Side-chain substitutions in a minibinder against a gamma-glutamylcyclotransferase AIG2-like protein

The target, a gamma-glutamylcyclotransferase AIG2-like domain-containing protein from Sphingomonadaceae, is modelled with this sequence: MTAAFLFVYGTLRSDHAGPVADRLRREGRLIGPATTAGVLYRISDYYPGLVPGGNAKVVGDLYALGDPQSTLAWLDDYEECSPAFPRPWEYRRALIPAAGPQAQVDAWTYIYARDVTSLERIEGGDFLTPR

The starting design is a minibinder of 94 residues: SEKHPITEEDKEEIVETLEEMISLYDNGEAEYDILLALAVKLKLIKQKIADLNEFFDFMLDAFENLINSGEYGSLSDKEAEELKDDIFSLVMKR

Modelled complex:
């Protein structure tokens, strides 16, 4: 079994407060800051969505997961892309390249799965940067 | 499924769910799994609302009104703020 990695770019980032971010910090090991190729959109004032690819970058954190089957299962519920939630899902889990502090890895990421043509792009790709 | 503006029925369900979550904290009965299940109720309402800012702005206002009601006498100001952060992190993604 290869190690599994998770890239987070919003409210699950390492400096964010809350029981979900706390659970991720307990179950995973923070590797450090990371980036991925993509565009960050403002889904609401409260959270963003990532569309991968292209030349822009999205800023986030990289985690190594100790028990990826267990952790990804509850993250799927949290991200509302599990069977408990009606389709079509707003987000889906995808494996995409993330550039970490030491190396690039393929990391699980919850990417936005709906139309973004009317959504505000977050310039600079860092949700935690003030407007 | 089709989304709509927040309705009065949606608002009542949000308030009732928040009351339940706050009461659990106030009574010392709040556990992660219970709060997570209640958060799913809020998320399912959220999925029906066309304007996510409308949903979250209402949820915040409702939480503040409930805390300021005086019904939850065991919660300190600090505990109320921690509860707000906990509830909102359970419902917000990313």

The site on the target combines nonpolar and charged surfaces. P19 and V20 lie beside the basic R23 and near W74, while Y46 and Y47 form an aromatic patch. Y78 sits among the acidic D77, E79 and E80, with F85 nearby, and T11 and H16 offer hydrogen bonds from a loop. The binder meets this site with its second, third and fourth helices and its C-terminal tail. Every structure and outcome described here is computed, and none comes from measurement.

The first variant combines K to V at position 43 with L to Y at position 90, and it ranks far lower than the start. In the starting design, K43 on the binder's second helix hydrogen bonds to the backbone of target Y78 and lies against E80 and F85. Binder L90, on the fourth helix, rests on target P19 and V20. A valine side chain cannot supply that hydrogen bond, and tyrosine may crowd the nonpolar patch, but the variant has no reliable pose and the two effects cannot be separated.

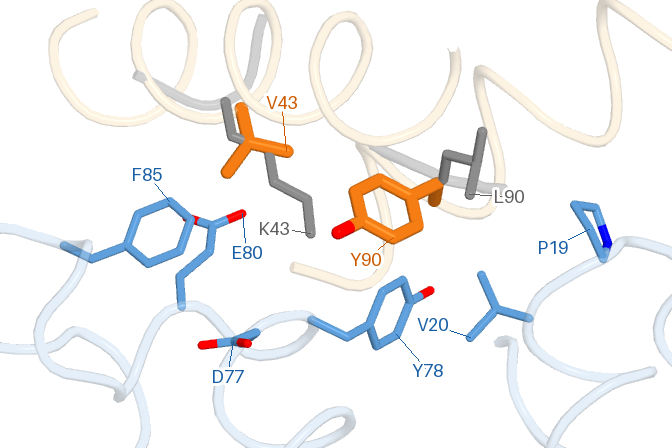
K to V at position 43 and L to Y at position 90, laid onto the earlier design's pose, with old side chains in gray, new ones in orange and target residues, including P19, V20, Y78 and E80, in blue. In every panel, a dashed line is a polar contact in that particular model; the text counts only contacts that most of the models share.

Substituting Y to R at position 32 is predicted to weaken binding. Binder Y32, on the second helix, lies against target P19 and R23, whereas the arginine variant cannot be placed with confidence. Repulsion between the new positive charge and target R23 is a plausible cause.

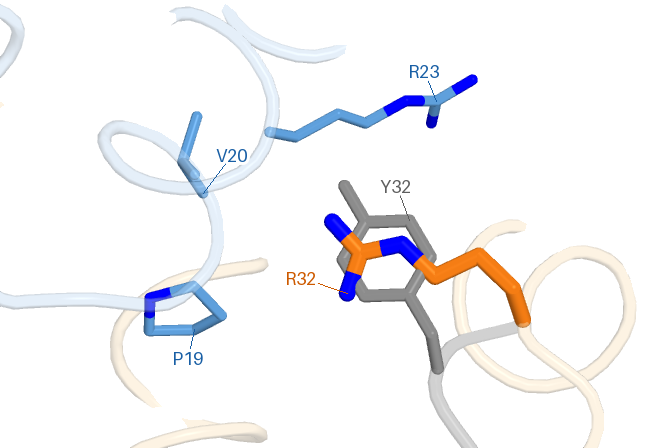
Y to R at position 32, beside target P19, V20 and R23.

At the binder's C-terminus, R to W at position 94 leaves the ranking about the same. The arginine forms a salt bridge with target E79, touches Y9 and Y91, and bonds through its backbone to T11 and L12. Tryptophan gives up the salt bridge but lies along target V8 to L12 and Y78, with hydrogen bonds to T11 and E79. One set of contacts seems to offset the other, and the substitution is not kept.

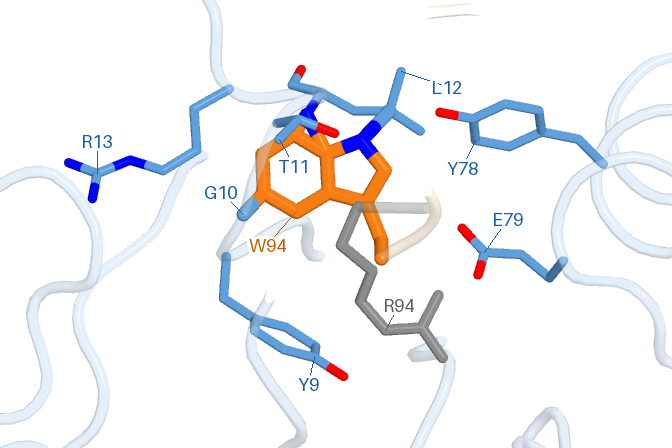
R to W at position 94, with target Y9 to R13, Y78 and E79.

The substitution K to W at position 43 is computed to be unfavorable, and no dependable pose emerges. Tryptophan could in principle cover target F85, but it lacks the flexible, charged tip that suits the backbone of Y78 and its acidic neighbors.

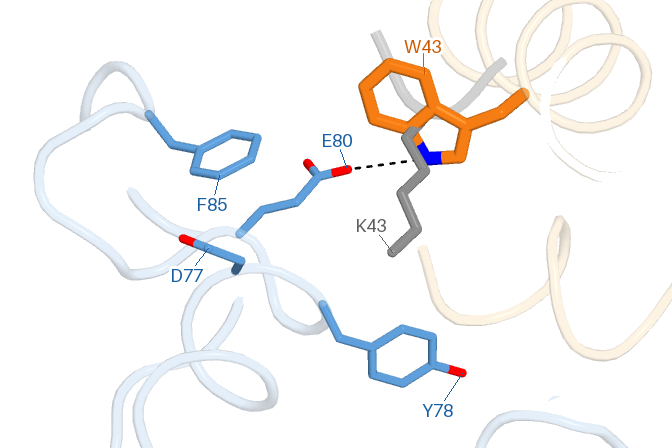
K to W at position 43, among target D77, Y78, E80 and F85.

Together, K to M at position 46 and N to D at position 53 are predicted to destabilize the complex severely. Binder K46 forms a salt bridge with target E80, and binder N53, on the third helix, hydrogen bonds to both the side chain and the backbone of target D45. The variant's placement is uncertain, but methionine removes a favorable charge and aspartate would set one acid against another. Either or both could account for the loss.

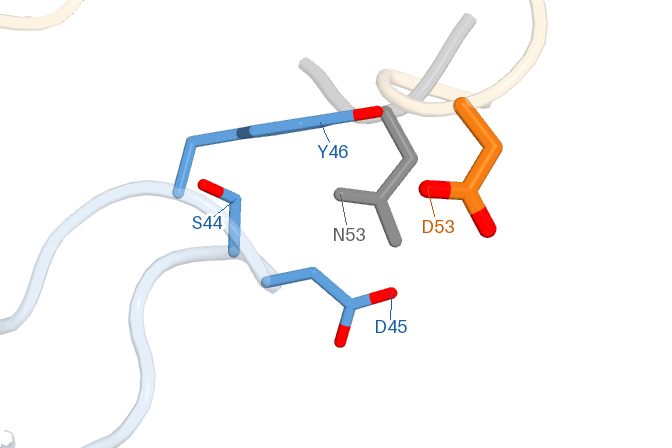
N to D at position 53, next to target S44, D45 and Y46.

With R to K at position 94, predicted binding is essentially unchanged. The lysine makes only a backbone hydrogen bond to target E79 in place of the arginine's wider network, which suggests that this network contributes little. The start remains the best design so far.

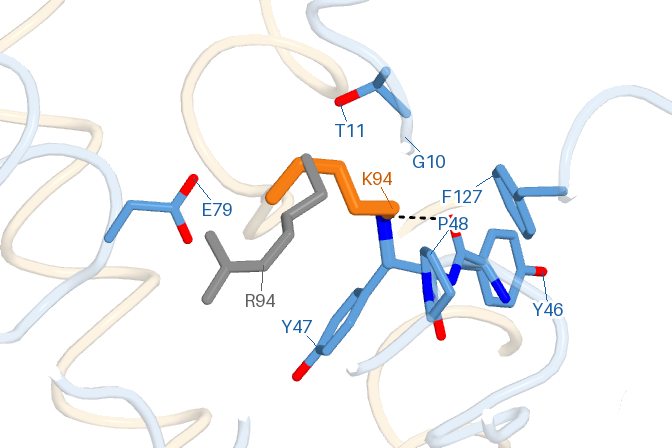
R to K at position 94, with target residues including T11, Y46, Y47 and E79.

A variant carrying K to R at position 43 ranks lower. Arginine preserves the positive charge, yet the binder no longer settles into a well-defined pose. Charge alone therefore seems insufficient, and the broad guanidinium group may fit less well than lysine between target Y78, E80 and F85.

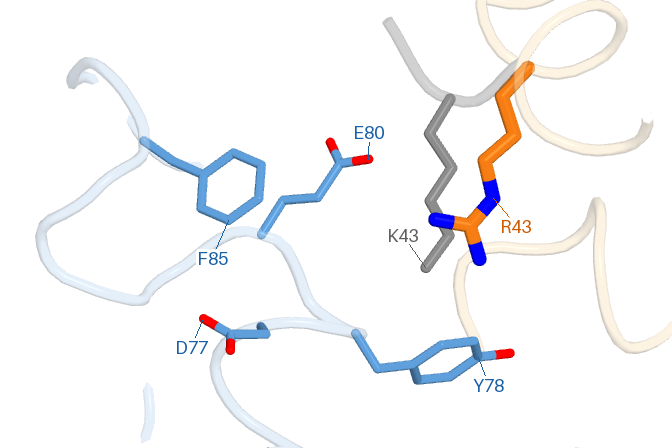
K to R at position 43, among target D77, Y78, E80 and F85.

On the third helix, F to A at position 56 is predicted to strengthen binding greatly, and this variant becomes the best design so far. The phenylalanine presses on target Y46 and Y47, whereas alanine only grazes Y46. Elsewhere, binder D33 gains a salt bridge with target R23, and binder L36 meets target W74 and D77. Contacts lapse between binder Y32 and target P19, binder L52 and target S44, and binder N53 and the backbone of target D45. The large ring may have kept the binder from a seating that engages its second helix more fully.

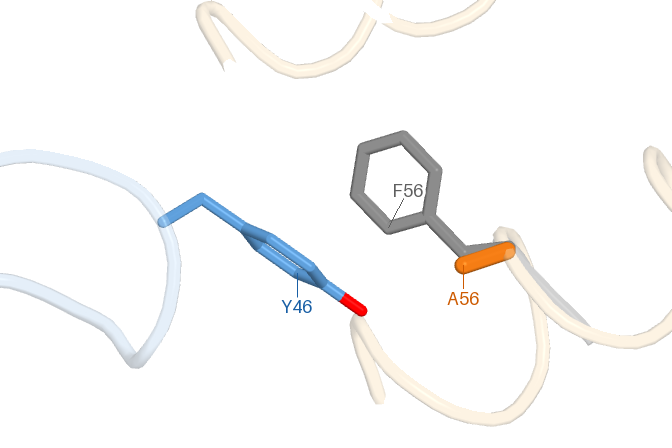
F to A at position 56 beside target Y46, with the earlier binder laid onto the variant's pose.

In this background, K to E at position 43 is computed to be strongly unfavorable. The lysine now forms a salt bridge with target E80 as well as its bond to the Y78 backbone. The glutamate variant yields no trustworthy pose, probably because a carboxylate can make neither interaction and is repelled by the surrounding acids.

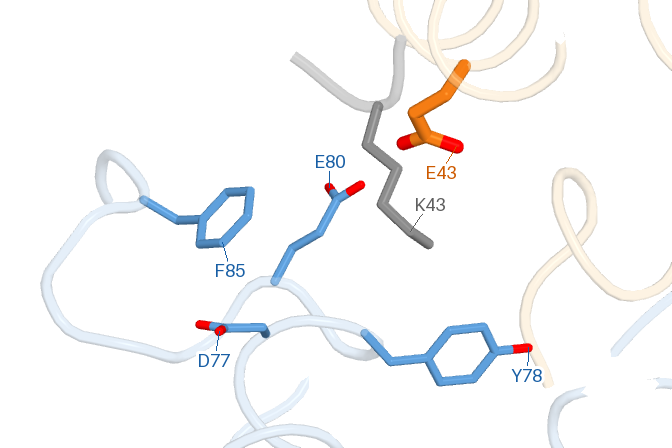
K to E at position 43, among target D77, Y78, E80 and F85.

Changing Y to N at position 32 makes no appreciable difference to the ranking and is not carried forward. Asparagine touches target R23 as tyrosine does, so the phenol ring appears to add little here. Among other shifts, binder K93 leaves target Y47 and bonds through its backbone to Y78, and binder L90 loses target V20.

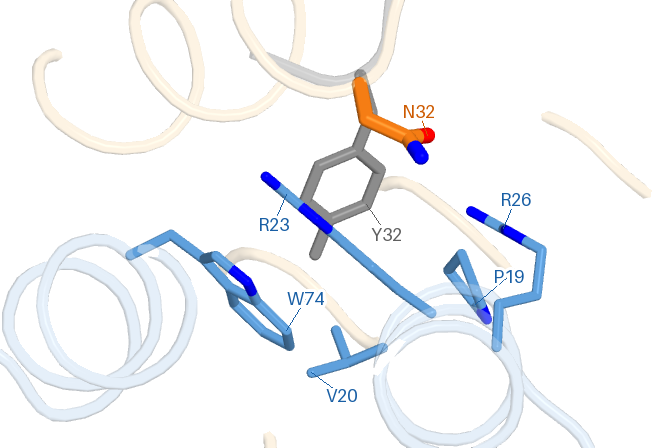
Y to N at position 32, near target P19, V20, R23, R26 and W74.

Changing Y to F at position 32 is predicted to stabilize the complex. Tyrosine reaches only target R23, while phenylalanine also contacts V20 and W74. With no hydroxyl to keep solvated, the ring can presumably settle further into this nonpolar patch. F32 joins A56 in the best design so far.

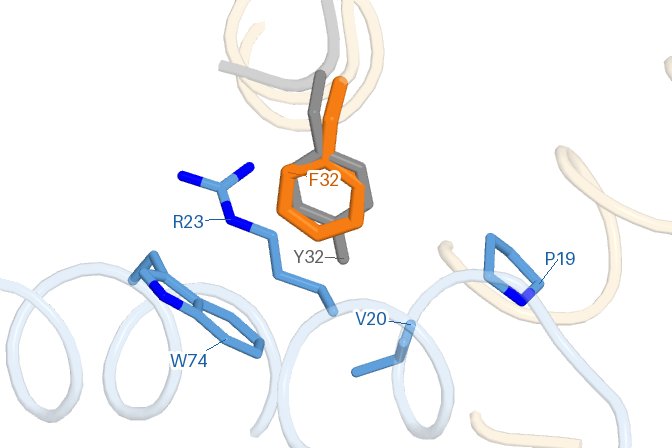
Y to F at position 32, near target P19, V20, R23 and W74.

The pairing of L to T at position 36 with K to Y at position 93 ranks lower. The smaller, polar threonine loses the leucine's hold on target W74 and D77, and binder F32 also parts from W74. In the tail, tyrosine gives up the lysine's salt bridge with target E79 and lies against T11, H16 and Y46. Uncovering target W74 is a reasonable explanation, although neither substitution is tested alone.

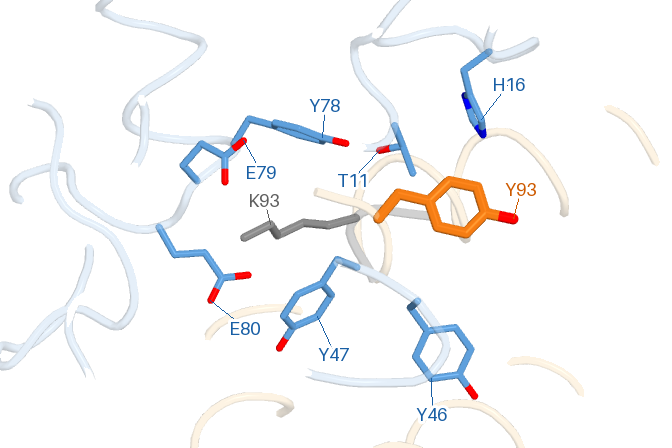
K to Y at position 93, with target residues including T11, H16, Y46, Y78 and E79.

When F to E at position 32 accompanies L to F at position 90, the ranking holds about level, and neither is kept. Glutamate exchanges the contacts with target V20 and W74 for salt bridges with R23 and R26. Binder F90 covers target P19 as well as V20, while binder K93 loses its salt bridge with target E79. The gains and losses may roughly cancel.

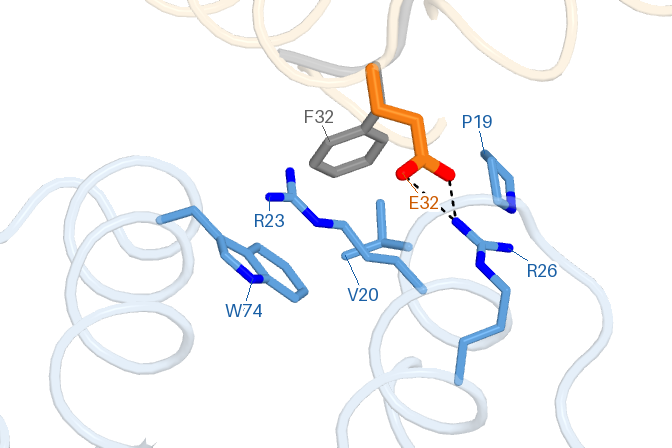
F to E at position 32, near target P19, V20, R23, R26 and W74.

On its own, F to V at position 32 is computed to be about neutral, so F32 stays. Valine touches target P19 and R23 without reaching V20 or W74. Binder L36 shifts from target D77 to Y78, binder L90 gains target P19, and binder D33 loses its salt bridge. A smaller nonpolar side chain thus seems to be accommodated by modest rearrangement.

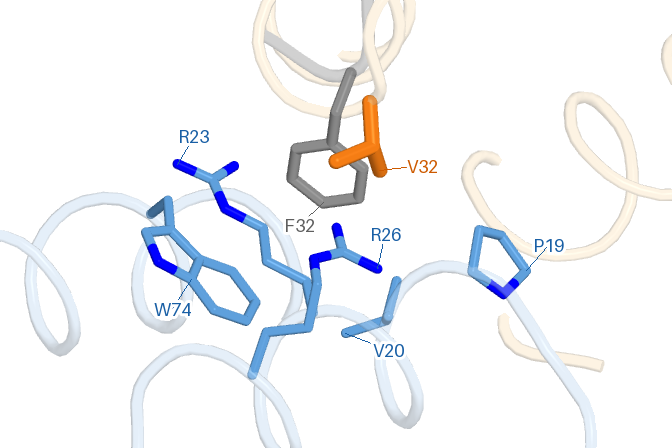
F to V at position 32, near target P19, V20, R23, R26 and W74.

Combining S to D at position 89 with K to L at position 93 is predicted to strengthen binding, and both enter the best design so far. On the fourth helix, aspartate keeps the serine's contact with target P19 and adds a hydrogen bond to H16. Leucine forgoes the lysine's salt bridge with target E79, rests on T11 and Y46, and bonds through its backbone to Y78. The backbone of binder R94 also pairs with target T11. The gain may come from the bond to H16, the reseated tail or both.

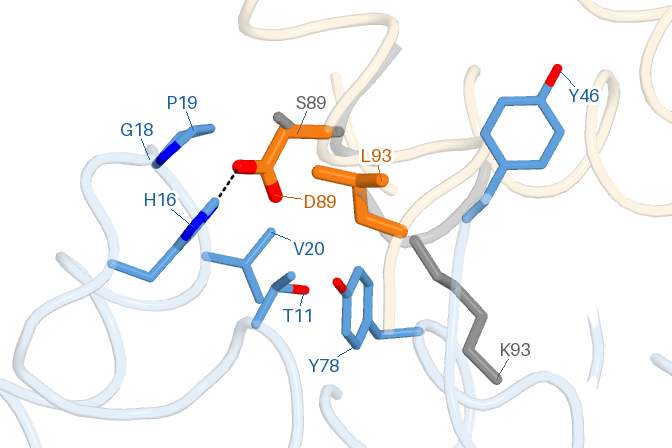
S to D at position 89 and K to L at position 93, with target residues including T11, H16, P19, Y46 and Y78.

A variant with E to D at position 64 and R to K at position 94 ranks about the same and is not adopted. Position 64, on the third helix, has no lasting contact with the target in either form. Lysine at 94 retains the backbone pairing with target T11 and the salt bridge with E80, and losing the bridge to E90 has no evident cost.

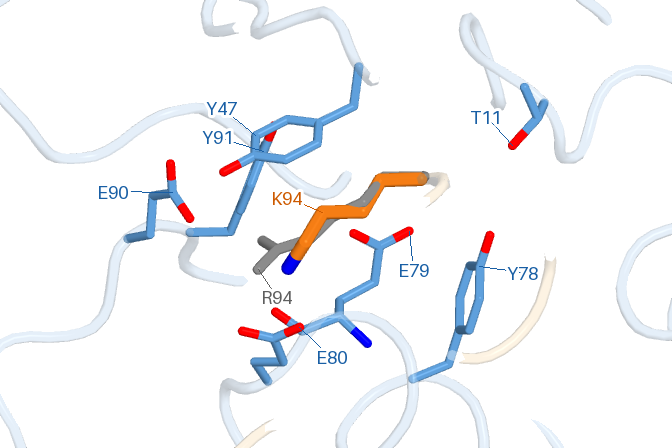
R to K at position 94, with target residues including T11, Y47, E80, E90 and Y91.

The best design overall carries F32, A56, D89 and L93, ranks far higher than the start and has a confidently predicted interface. Its sequence is: SEKHPITEEDKEEIVETLEEMISLYDNGEAEFDILLALAVKLKLIKQKIADLNEFADFMLDAFENLINSGEYGSLSDKEAEELKDDIFDLVMLR

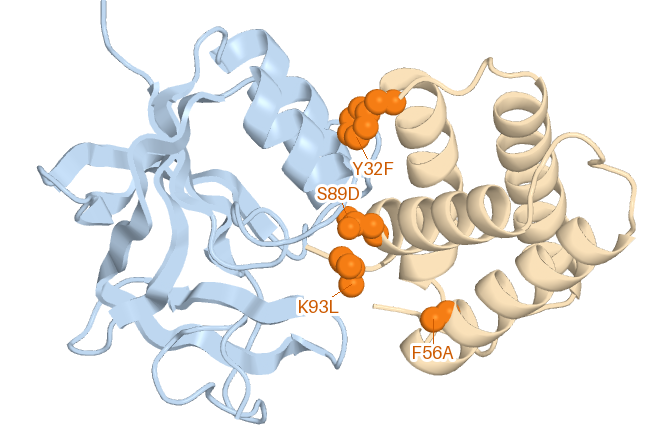
The whole final complex, with the target in pale blue, the binder in pale orange and the side chains that differ from the start as orange spheres.

The predictions favor a binder whose second helix presents lysine at position 43 to target Y78, E80 and F85. Every variant that replaces it ranks lower, even with arginine. They also favor retaining binder K46 against target E80, N53 near target D45 and Y46, and L36 on target W74, although the evidence for these comes only from paired substitutions. At binder position 32, phenylalanine or valine suits the surface around target V20 and R23, and glutamate is tolerated when accompanied by F90.

Binder position 56 does far better with alanine than with phenylalanine, apparently because a small side chain lets D33 and L36 reach the target. Toward the C-terminus, the predictions favor aspartate at 89 together with leucine at 93, facing target H16, T11 and Y46, while position 94 accepts arginine, lysine or tryptophan. The features to avoid are a bulky ring at 56, arginine at 32 opposite target R23, and the loss of lysine at 43, particularly to an acid.